Client: The site on HicA, a toxin-antitoxin system toxin from Actinomycetes, mixes glutamates with lysines and arginines. How does an antibody Fv cover such a surface and repay those charges for the water they lose?

The target is: MPPRHPNKEIREVLKEAEEQGWRVEPPKGRYWSIWCPCEDRHKSTIKISPSNPNYVRELRKKLNRETCWKEVS

The starting Fv is: VH: QVQLVQSGAEVKKPGASVKVSCKASGYTFTNSFINWVRQAPGQGLEWMGWIGTKIGVTNYAQKVQGRVTMTADTSTSTAYMDLRSLRSDDTAVYYCARSERLSGRYYWPGIEVWGQGTTVTVSS VL: DIVMTQTPLSLSVTPGQPASISCKSSQSLLQGDSNNLLYWYLQKPGQPPQLLIYEVSNRFSGVPDRFSGSGSGTDFTLKISRVEAEDVGIYYCMQDLKIPYTFGQGTKVEIK

Folding the sequences together gives this model.
């Protein structure tokens, strides 16, 4: 279970990560850490409580551009 | 009880294809990744890849990339491994094996439940 | 690829005596601060592999407490405190830190 009440959009990203084989670590400080299943072993950090309303959109762009992340659409 | 039951033994000629099935029962199929692992006669274990059964995401070992397709049918709780352009060194027992998809857990149990294996023999 | 090296490759044990198997990885299996992604399997004669130990030291469900695992980073050990006839088979270490997931060459354990 997520340890606190993460933003709905953040919960969706974490769920999508788990569904495609990323490992989600317990949050440390103000960040989640996720580790990709691919050989390059991409580590990404995700804010627990982002204040920027565009944060998740930019996070998804970065994951798509820089990792083996696969968008669900 | 969690169970994976595989299709029966196959004898093939070089250049042919084989498709092995793996039917899951005793758990929610979409809560898993299905790994495929093979073992040549008298040899150790070689991981070939996995499929995430919820959305169909796959990762293949580079050695078999381009020759393997892994699929999952959620309506029948069955995973498939299709290996093409068979060679004699593809002769092996092929196992399907479950890794439970992590949902809010912070430990990784690896590959927990294995099917009985399917012998594929490739000979000219 | 992460290479997993087991020693010994074969082990003959008197019933009731301890056994120890070493596994070394070519790179650290540590993910983050604390998770070493190292696993032990037993393949009994004529059977598929079965999980014994996950993440170095955790016994899988139904595994007797005579099996224990230890180690970190690149050096790992499986111990059997009292070998029994049902423990005969080939033992494999495995990592799932990075694809391709890789296994050690196996250690055959026999009763003498």
């Amino acid at each position: 279970m997520p340890p606190r009440h993460p933003n709905k959009e953040i919960r969706e990203v974490l769920k999508e990560a788990e569904e495609q084989g990323w490992r989600v670590e317990p949050p440390k400080g103000r960040y989640w850490s996720i580790w990709c299943p691919c050989e390059d072993r991409h580590k990404s950090t995700i804010k627990i409580s982002p204040s920027n309303p565009n944060y998740v959109r930019e996070l998804r762009k970065k994951l798509n551009r820089e990792t083996c992340w696969k968008e669900v659409s | 009880q969690v169970q994976l039951v595989q299709s029966g033994a196959e004898v093939k000629k070089p250049g042919a294809s084989v498709k092995v099935s793996c039917k899951a029962s005793g758990y929610t199929f979409t809560n898993s990744f299905i790994n495929w692992v093979r073992q040549a006669p008298g040899q150790g274990l070689e991981w070939m890849g996995w499929i995430g059964t919820k959305i169909g995401v796959t990762n293949y070992a580079q050695k078999v990339q381009g020759r393997v397709t892994m699929t999952a049918d959620t309506s029948t709780s069955t995973a498939y491994m299709d290996l093409r352009s068979l060679r004699s060194d593809d002769t092996a027992v092929y196992y399907c094996a479950r890794s439970e998809r992590l949902s809010g857990r912070y430990y990784w149990p690896g590959i927990e439940v294995w099917g009985q294996g399917t012998t594929v023999t490739v000979s000219s | 690829d992460i290479v997993m090296t087991q020693t010994p490759l074969s082990l003959s044990v008197t019933p009731g005596q301890p056994a120890s198997i070493s596994c070394k990885s070519s790179q650290s299996l540590l993910q983050g601060d604390s998770n070493n992604l190292l696993y032990w399997y037993l393949q009994k004669p004529g059977q598929p592999p079965q999980l014994l130990i996950y993440e170095v030291s955790n016994r899988f469900s139904g595994v007797p407490d005579r099996f224990s695992g230890s180690g970190s980073g690149t050096d790992f050990t499986l111990k059997i405190s009292r070998v029994e006839a049902e423990d005969v088979g080939i033992y494999y270490c495995m990592q799932d830190l990075k694809i391709p997931y890789t296994f050690g060459q196996g250690t055959k354990v026999e009763i003498k």

Consultant: Every structure and binding verdict here comes from prediction, not measurement. H: and L: mark the antibody's heavy and light chains, target residues have no prefix, and numbering is sequential along each chain. The template is the best design so far.

Client: Take H:F33->Y/L:L97->I. H:F33, in CDR-H1, rests on Q20 and G21; L:L97, in CDR-L3, touches R41 and hydrogen-bonds to it through its backbone. Do you estimate that this improves, impairs or maintains binding?

Consultant: It likely impairs predicted binding. The tyrosine bonds to E18's backbone but leaves Q20, while the isoleucine touches R41 without the hydrogen bond. Either loss could matter.

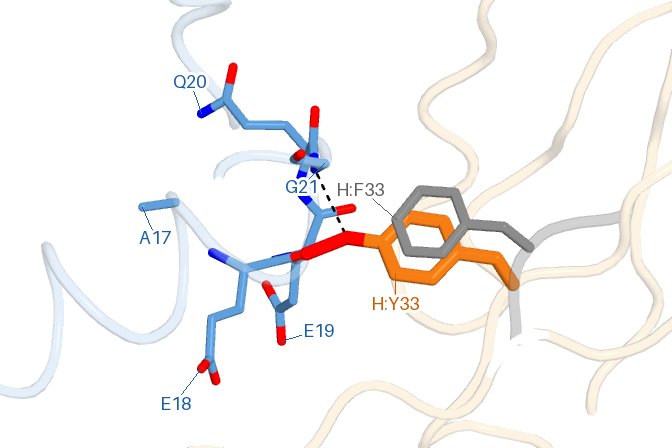
H:F33->Y beside E18, Q20 and G21, with the old side chain gray, the new one orange and target residues blue. The close-ups each come from a single predicted structure, whose polar contacts are dashed; the description keeps to bonds found in a majority of the models.

Client: H:W50, in CDR-H2, lies against G21 and P37, and L:G32, in CDR-L1, grazes E25 and W35. Would swapping the template for H:W50->Q/L:G32->N improve our hit?

Consultant: No, a large predicted setback. The asparagine bonds to E25, but the glutamine finds no lasting contact. A polar bond probably cannot replace the ring's packing.

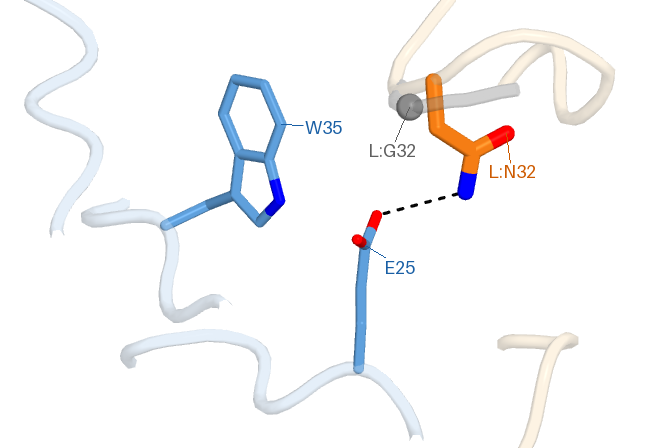
L:G32->N near E25 and W35.

Client: H:V57 touches Q20 and K70; in CDR-H3, H:R101 meets E18 and E19, and H:S103 brushes E18. Does H:V57->E/H:R101->K/H:S103->Y enhance affinity?

Consultant: No, predicted affinity is greatly diminished. No reliable pose emerges, so contacts cannot explain why.

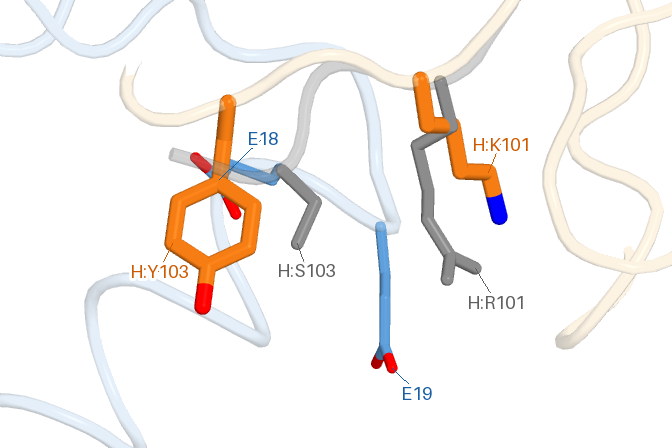
H:S103->Y and H:R101->K laid onto the template's pose, near E18 and E19.

Client: Returning to the residues on Q20, G21 and R41, would H:F33->Y/L:L97->K be a stronger or weaker candidate?

Consultant: Weaker, the prediction suggests. Tyrosine again trades Q20 for E18's backbone, the lysine meets D40 instead of R41, and L:D96 loses its backbone bond to R23. Tyrosine is the recurring suspect, though never tested alone.

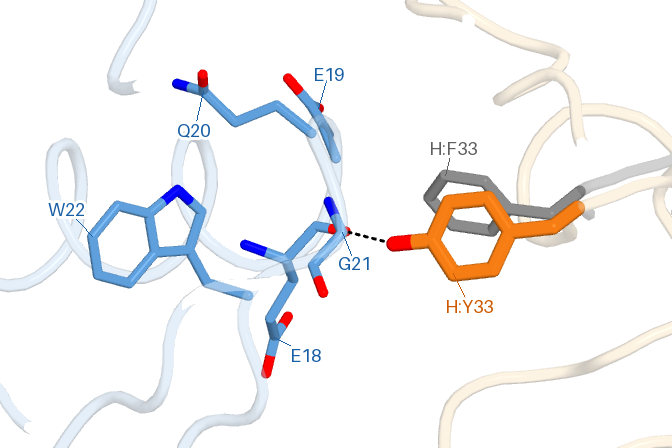
H:F33->Y beside the stretch from E18 to W22.

Client: H:F33 covers Q20 and G21, while H:R105 only skims V24. What is your estimate for H:F33->P/H:R105->P?

Consultant: It is expected to impair binding severely, and the pose is uncertain. Proline restricts the backbone and may distort either loop.

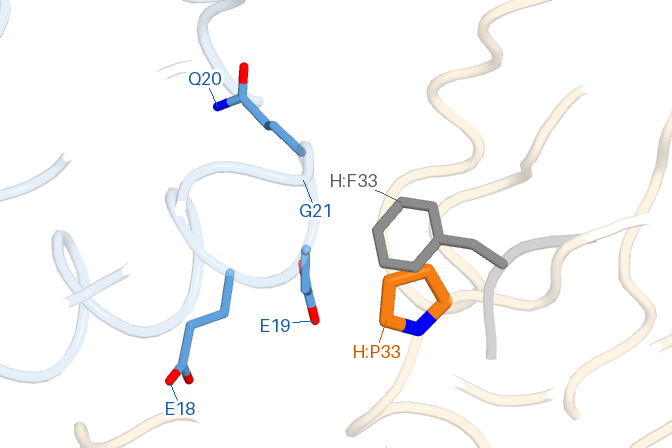
H:F33->P with E18 through G21.

Client: L:D96 holds R23 by a salt bridge and a backbone hydrogen bond; L:G32 hardly reaches E25 and W35. Would L:G32->S/L:D96->V improve our hit?

Consultant: No, a major computed setback. Serine bonds to E25, but valine makes no steady contact, and L:Q31 also leaves R23. Depriving that arginine of its countercharge is the likely cost.

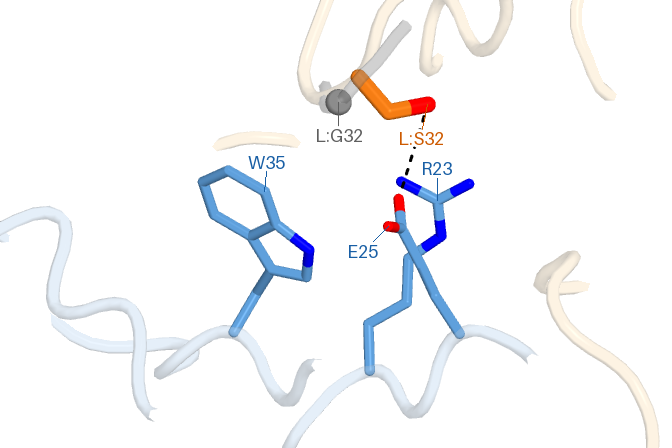
L:G32->S near R23, E25 and W35.

Client: H:F33 sits on Q20 and G21, H:S103 brushes E18, and L:L37 leans on R23. Does H:F33->L/H:S103->T/L:L37->F enhance affinity?

Consultant: Yes, predicted affinity is enhanced, and this becomes the template. The pose shifts: leucine meets E19, threonine reaches L14 and W32, and phenylalanine lies against R23. H:N31 also bonds to K15. Threonine's methyl may suit that nonpolar patch, and aromatic rings pair well with arginine, but the credit cannot be divided.

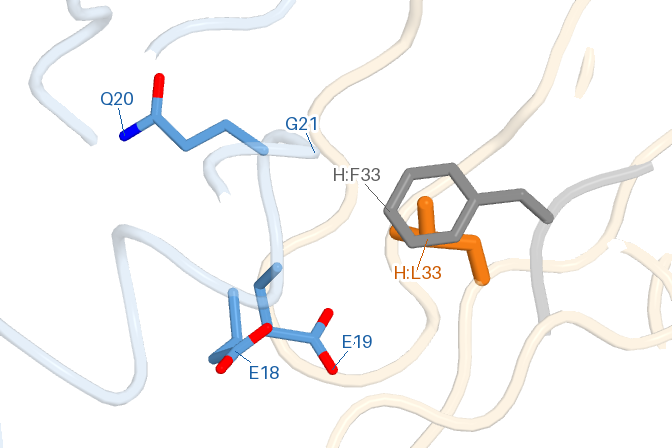
H:F33->L beside E18 through G21.

Client: H:S32 grazes E19, L:D96 pairs with R23, and L:L97 touches R41. Would H:S32->M/L:D96->A/L:L97->F be stronger or weaker?

Consultant: Far weaker, by prediction. Without a trustworthy pose, I can only suspect the missing carboxylate or the added bulk.

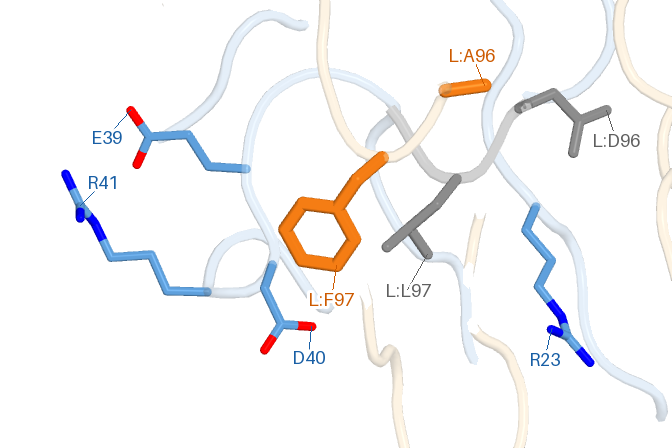
L:L97->F and L:D96->A near R23, E39, D40 and R41.

Client: H:N31 bonds to K15, and H:T103 contacts L14 and W32. Does H:N31->T/H:T103->S improve, impair or maintain binding?

Consultant: It likely impairs modelled binding. The K15 bond disappears, serine turns to E18 and V24, and H:R101 loses its E18 salt bridge. Serine's new hydrogen bonds to E18 apparently do not cover those losses.

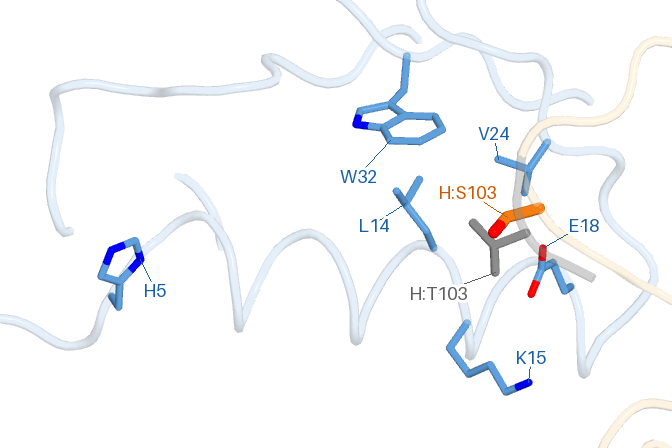
H:T103->S among L14, E18, V24 and W32.

Client: H:T58 bonds to K70 through its backbone, and H:L102 skims E18. Would moving to H:T58->F/H:L102->I improve our hit?

Consultant: Yes, a predicted improvement, and the new template. Phenylalanine keeps the backbone bond, while isoleucine has no stable contact. Elsewhere, H:K54 gains a salt bridge with E19 and H:R101 bonds to G21's backbone, though H:N31 releases K15. The mutated residues' own contacts do not explain the gain, which may be indirect.

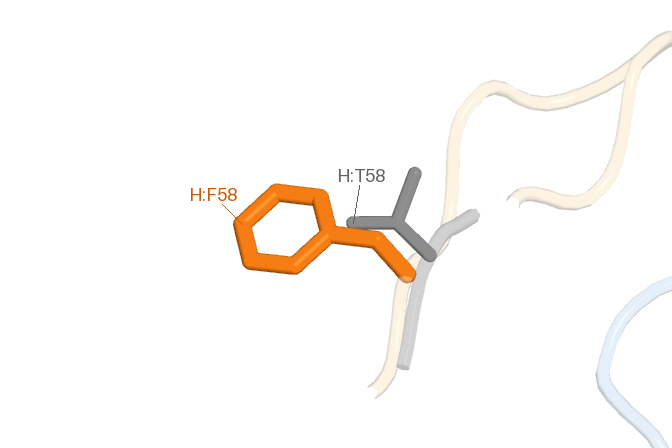
H:T58->F, with no target residue near enough to draw.

Client: H:L33 now only grazes E18, E19 and G21, while L:F37 rests on R23. Does H:L33->F/L:F37->A enhance affinity?

Consultant: No, computed affinity is sharply diminished. In a shifted pose, the restored phenylalanine covers E19 through G21, but alanine misses R23 and H:W50 leaves Q20 and G21. Uncovering R23 and displacing the tryptophan are both plausible causes.

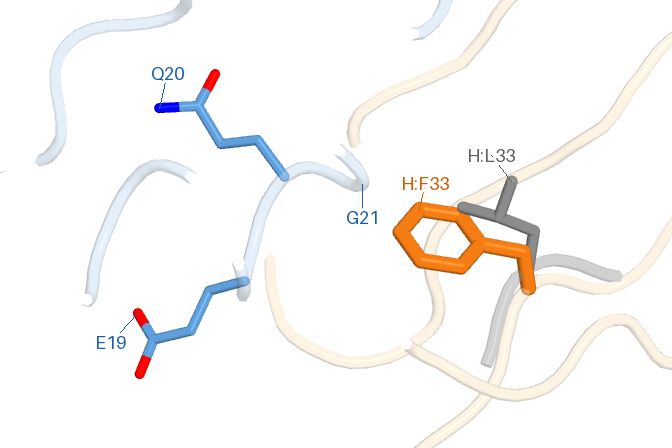
H:L33->F near E19, Q20 and G21, with the old binder laid onto the new pose.

Client: H:W108 bonds to E18 and touches R23 and V24. L:Q31 meets W35 and bonds to R41. L:I99 lies on P37 and C38, pairing backbones with P37. Is H:W108->L/L:Q31->M/L:I99->Q stronger or weaker?

Consultant: Much weaker, it seems from the prediction, with no dependable pose to inspect. Leucine and methionine lack the old side chains' hydrogen-bond donors, which may contribute.

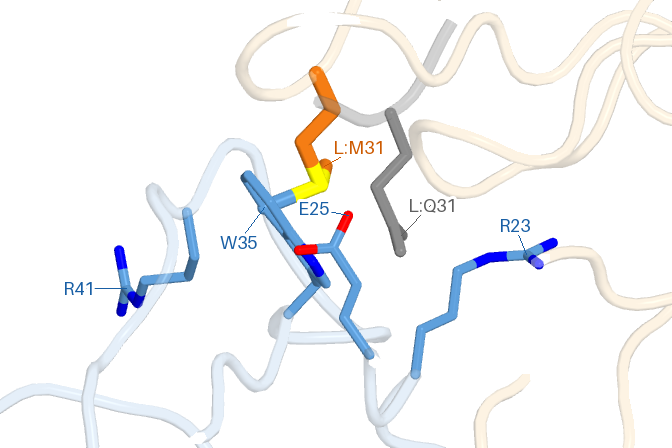
L:Q31->M near R23, E25, W35 and R41.

Client: With L:Q31 on W35 and R41, and L:D96 on R23, how do you estimate L:Q31->N/L:D96->E affects binding?

Consultant: It is predicted to impair it badly. Asparagine keeps W35 but loses R41. Glutamate keeps the R23 salt bridge, but its backbone bond switches to R41. Side-chain length probably matters even when the chemistry is conserved.

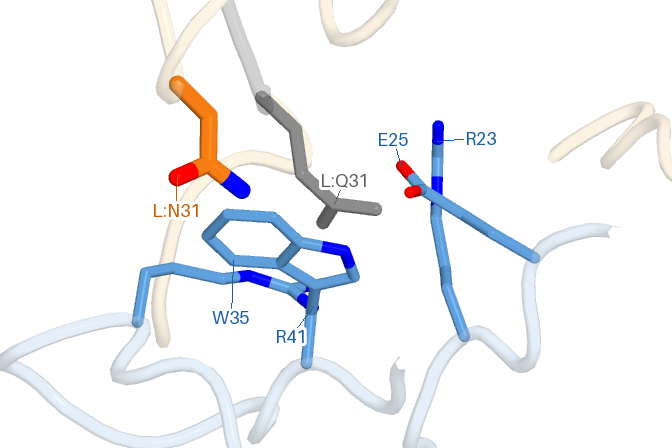
L:Q31->N with R23, E25, W35 and R41.

Client: H:W50 now covers Q20 and G21, and L:F37 covers R23. Would adopting H:W50->F/L:F37->Y improve our hit?

Consultant: No, a modelled setback. Both rings keep their partners, yet the salt bridges from H:K54 to E19 and H:R101 to E18 vanish. Altered ring shapes may change how the heavy chain sits on the acidic helix.

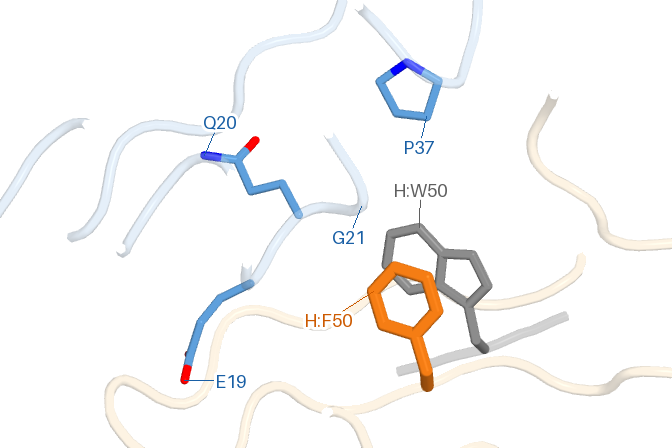
H:W50->F beside E19, Q20, G21 and P37.

Client: L:F37 and L:D96 both engage R23. Does L:F37->Y/L:D96->E show enhanced affinity?

Consultant: No, expected affinity is much diminished. Both retain their R23 contacts, so those do not explain it. H:R101 loses its G21 bond, H:W108 its E18 bond and H:T103 its L14 contact, suggesting that extra bulk around R23 disturbs the wider fit.

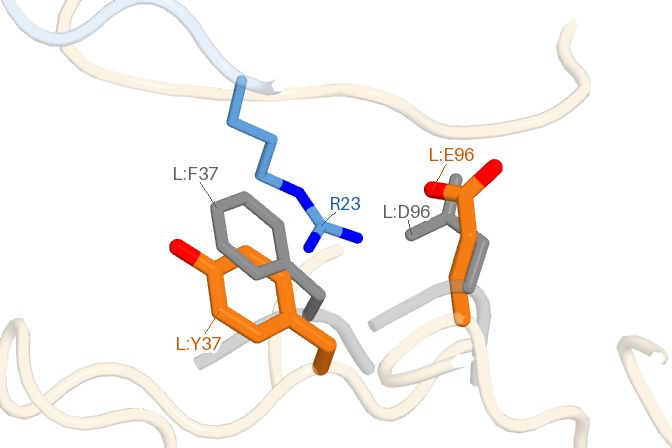
L:D96->E and L:F37->Y around R23.

Client: H:R101 forms a salt bridge with E18 and bonds to the G21 and W22 backbones, though close to positive R23. H:Y106 lies on E25 and P26, and L:N35 brushes E25. Is H:R101->Y/H:Y106->N/L:N35->H stronger or weaker?

Consultant: Weaker, as modelled. Tyrosine touches E18 and E19 without arginine's polar bonds, asparagine keeps only P26, and histidine still just brushes E25. Those losses seem to outweigh any relief from repulsion.

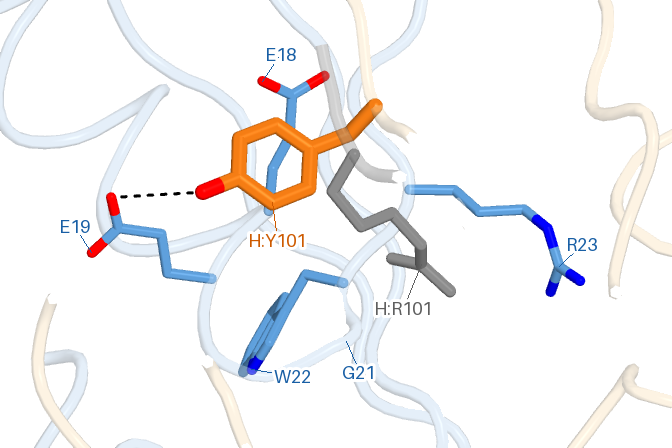
H:R101->Y near E18, E19, G21, W22 and R23.

Client: H:W50 contacts Q20 and G21; H:V57 contacts Q20 and K70. Does H:W50->N/H:V57->Y improve, impair or maintain binding?

Consultant: It likely impairs computed binding. Tyrosine reaches widely, bonding to E16 and the K70 and V72 backbones, but asparagine holds nothing steadily and H:K54 loses E19. Removing the tryptophan may mask a useful tyrosine.

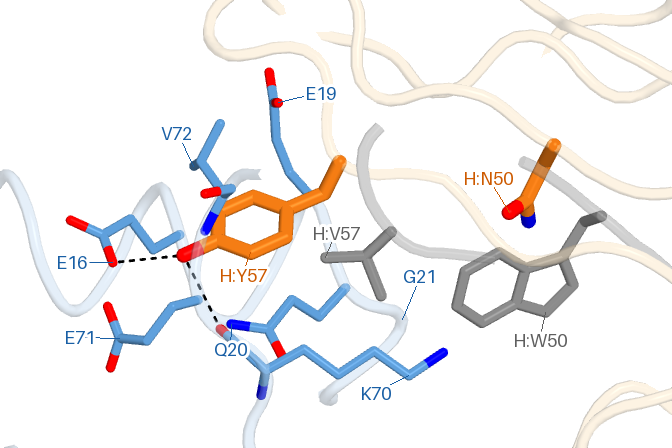
H:V57->Y and H:W50->N among E16, Q20, G21, K70 and V72.

Client: Which design comes out best?

Consultant: The one carrying H:F33->L/H:S103->T/L:L37->F and H:T58->F/H:L102->I. It is predicted to bind far better than the start, with a confidently modelled interface.

Its sequence is: VH: QVQLVQSGAEVKKPGASVKVSCKASGYTFTNSLINWVRQAPGQGLEWMGWIGTKIGVFNYAQKVQGRVTMTADTSTSTAYMDLRSLRSDDTAVYYCARSERITGRYYWPGIEVWGQGTTVTVSS VL: DIVMTQTPLSLSVTPGQPASISCKSSQSLLQGDSNNFLYWYLQKPGQPPQLLIYEVSNRFSGVPDRFSGSGSGTDFTLKISRVEAEDVGIYYCMQDLKIPYTFGQGTKVEIK

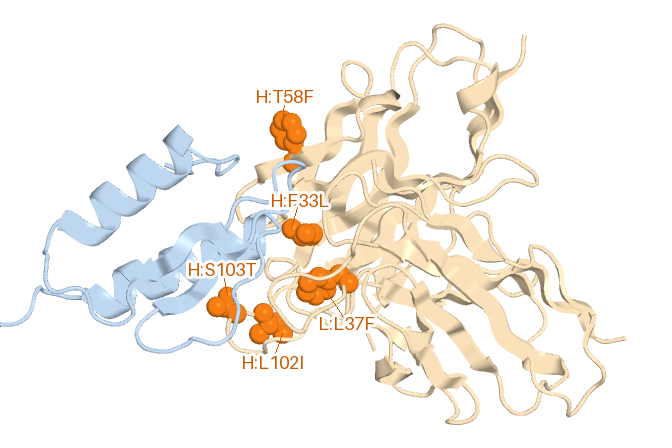
The final complex, with the target pale blue, the binder pale orange and side chains that differ from the start as orange spheres.

Client: What does this target want from a binder?

Consultant: The predictions favor matched charges flanked by rings. R23 takes a short acid at L:96, phenylalanine at L:37 and tryptophan at H:108, while K28 pairs with L:D33. On the acidic helix, E18 and E19 take positive H:R101 and H:K54. Tryptophan at H:50 covers Q20 and G21, threonine at H:103 reaches L14, and L:Q31, L:L97 and L:I99 hold the stretch from W35 to R41 through packing and hydrogen bonds.

Mutations always come in groups here, so single-position preferences remain inferences. Still, the predictions argue against removing or lengthening the L:96 acid, shrinking H:W50, or placing tyrosine at H:33 or L:37. Above all, they discourage giving up established packing or salt bridges for a new hydrogen bond.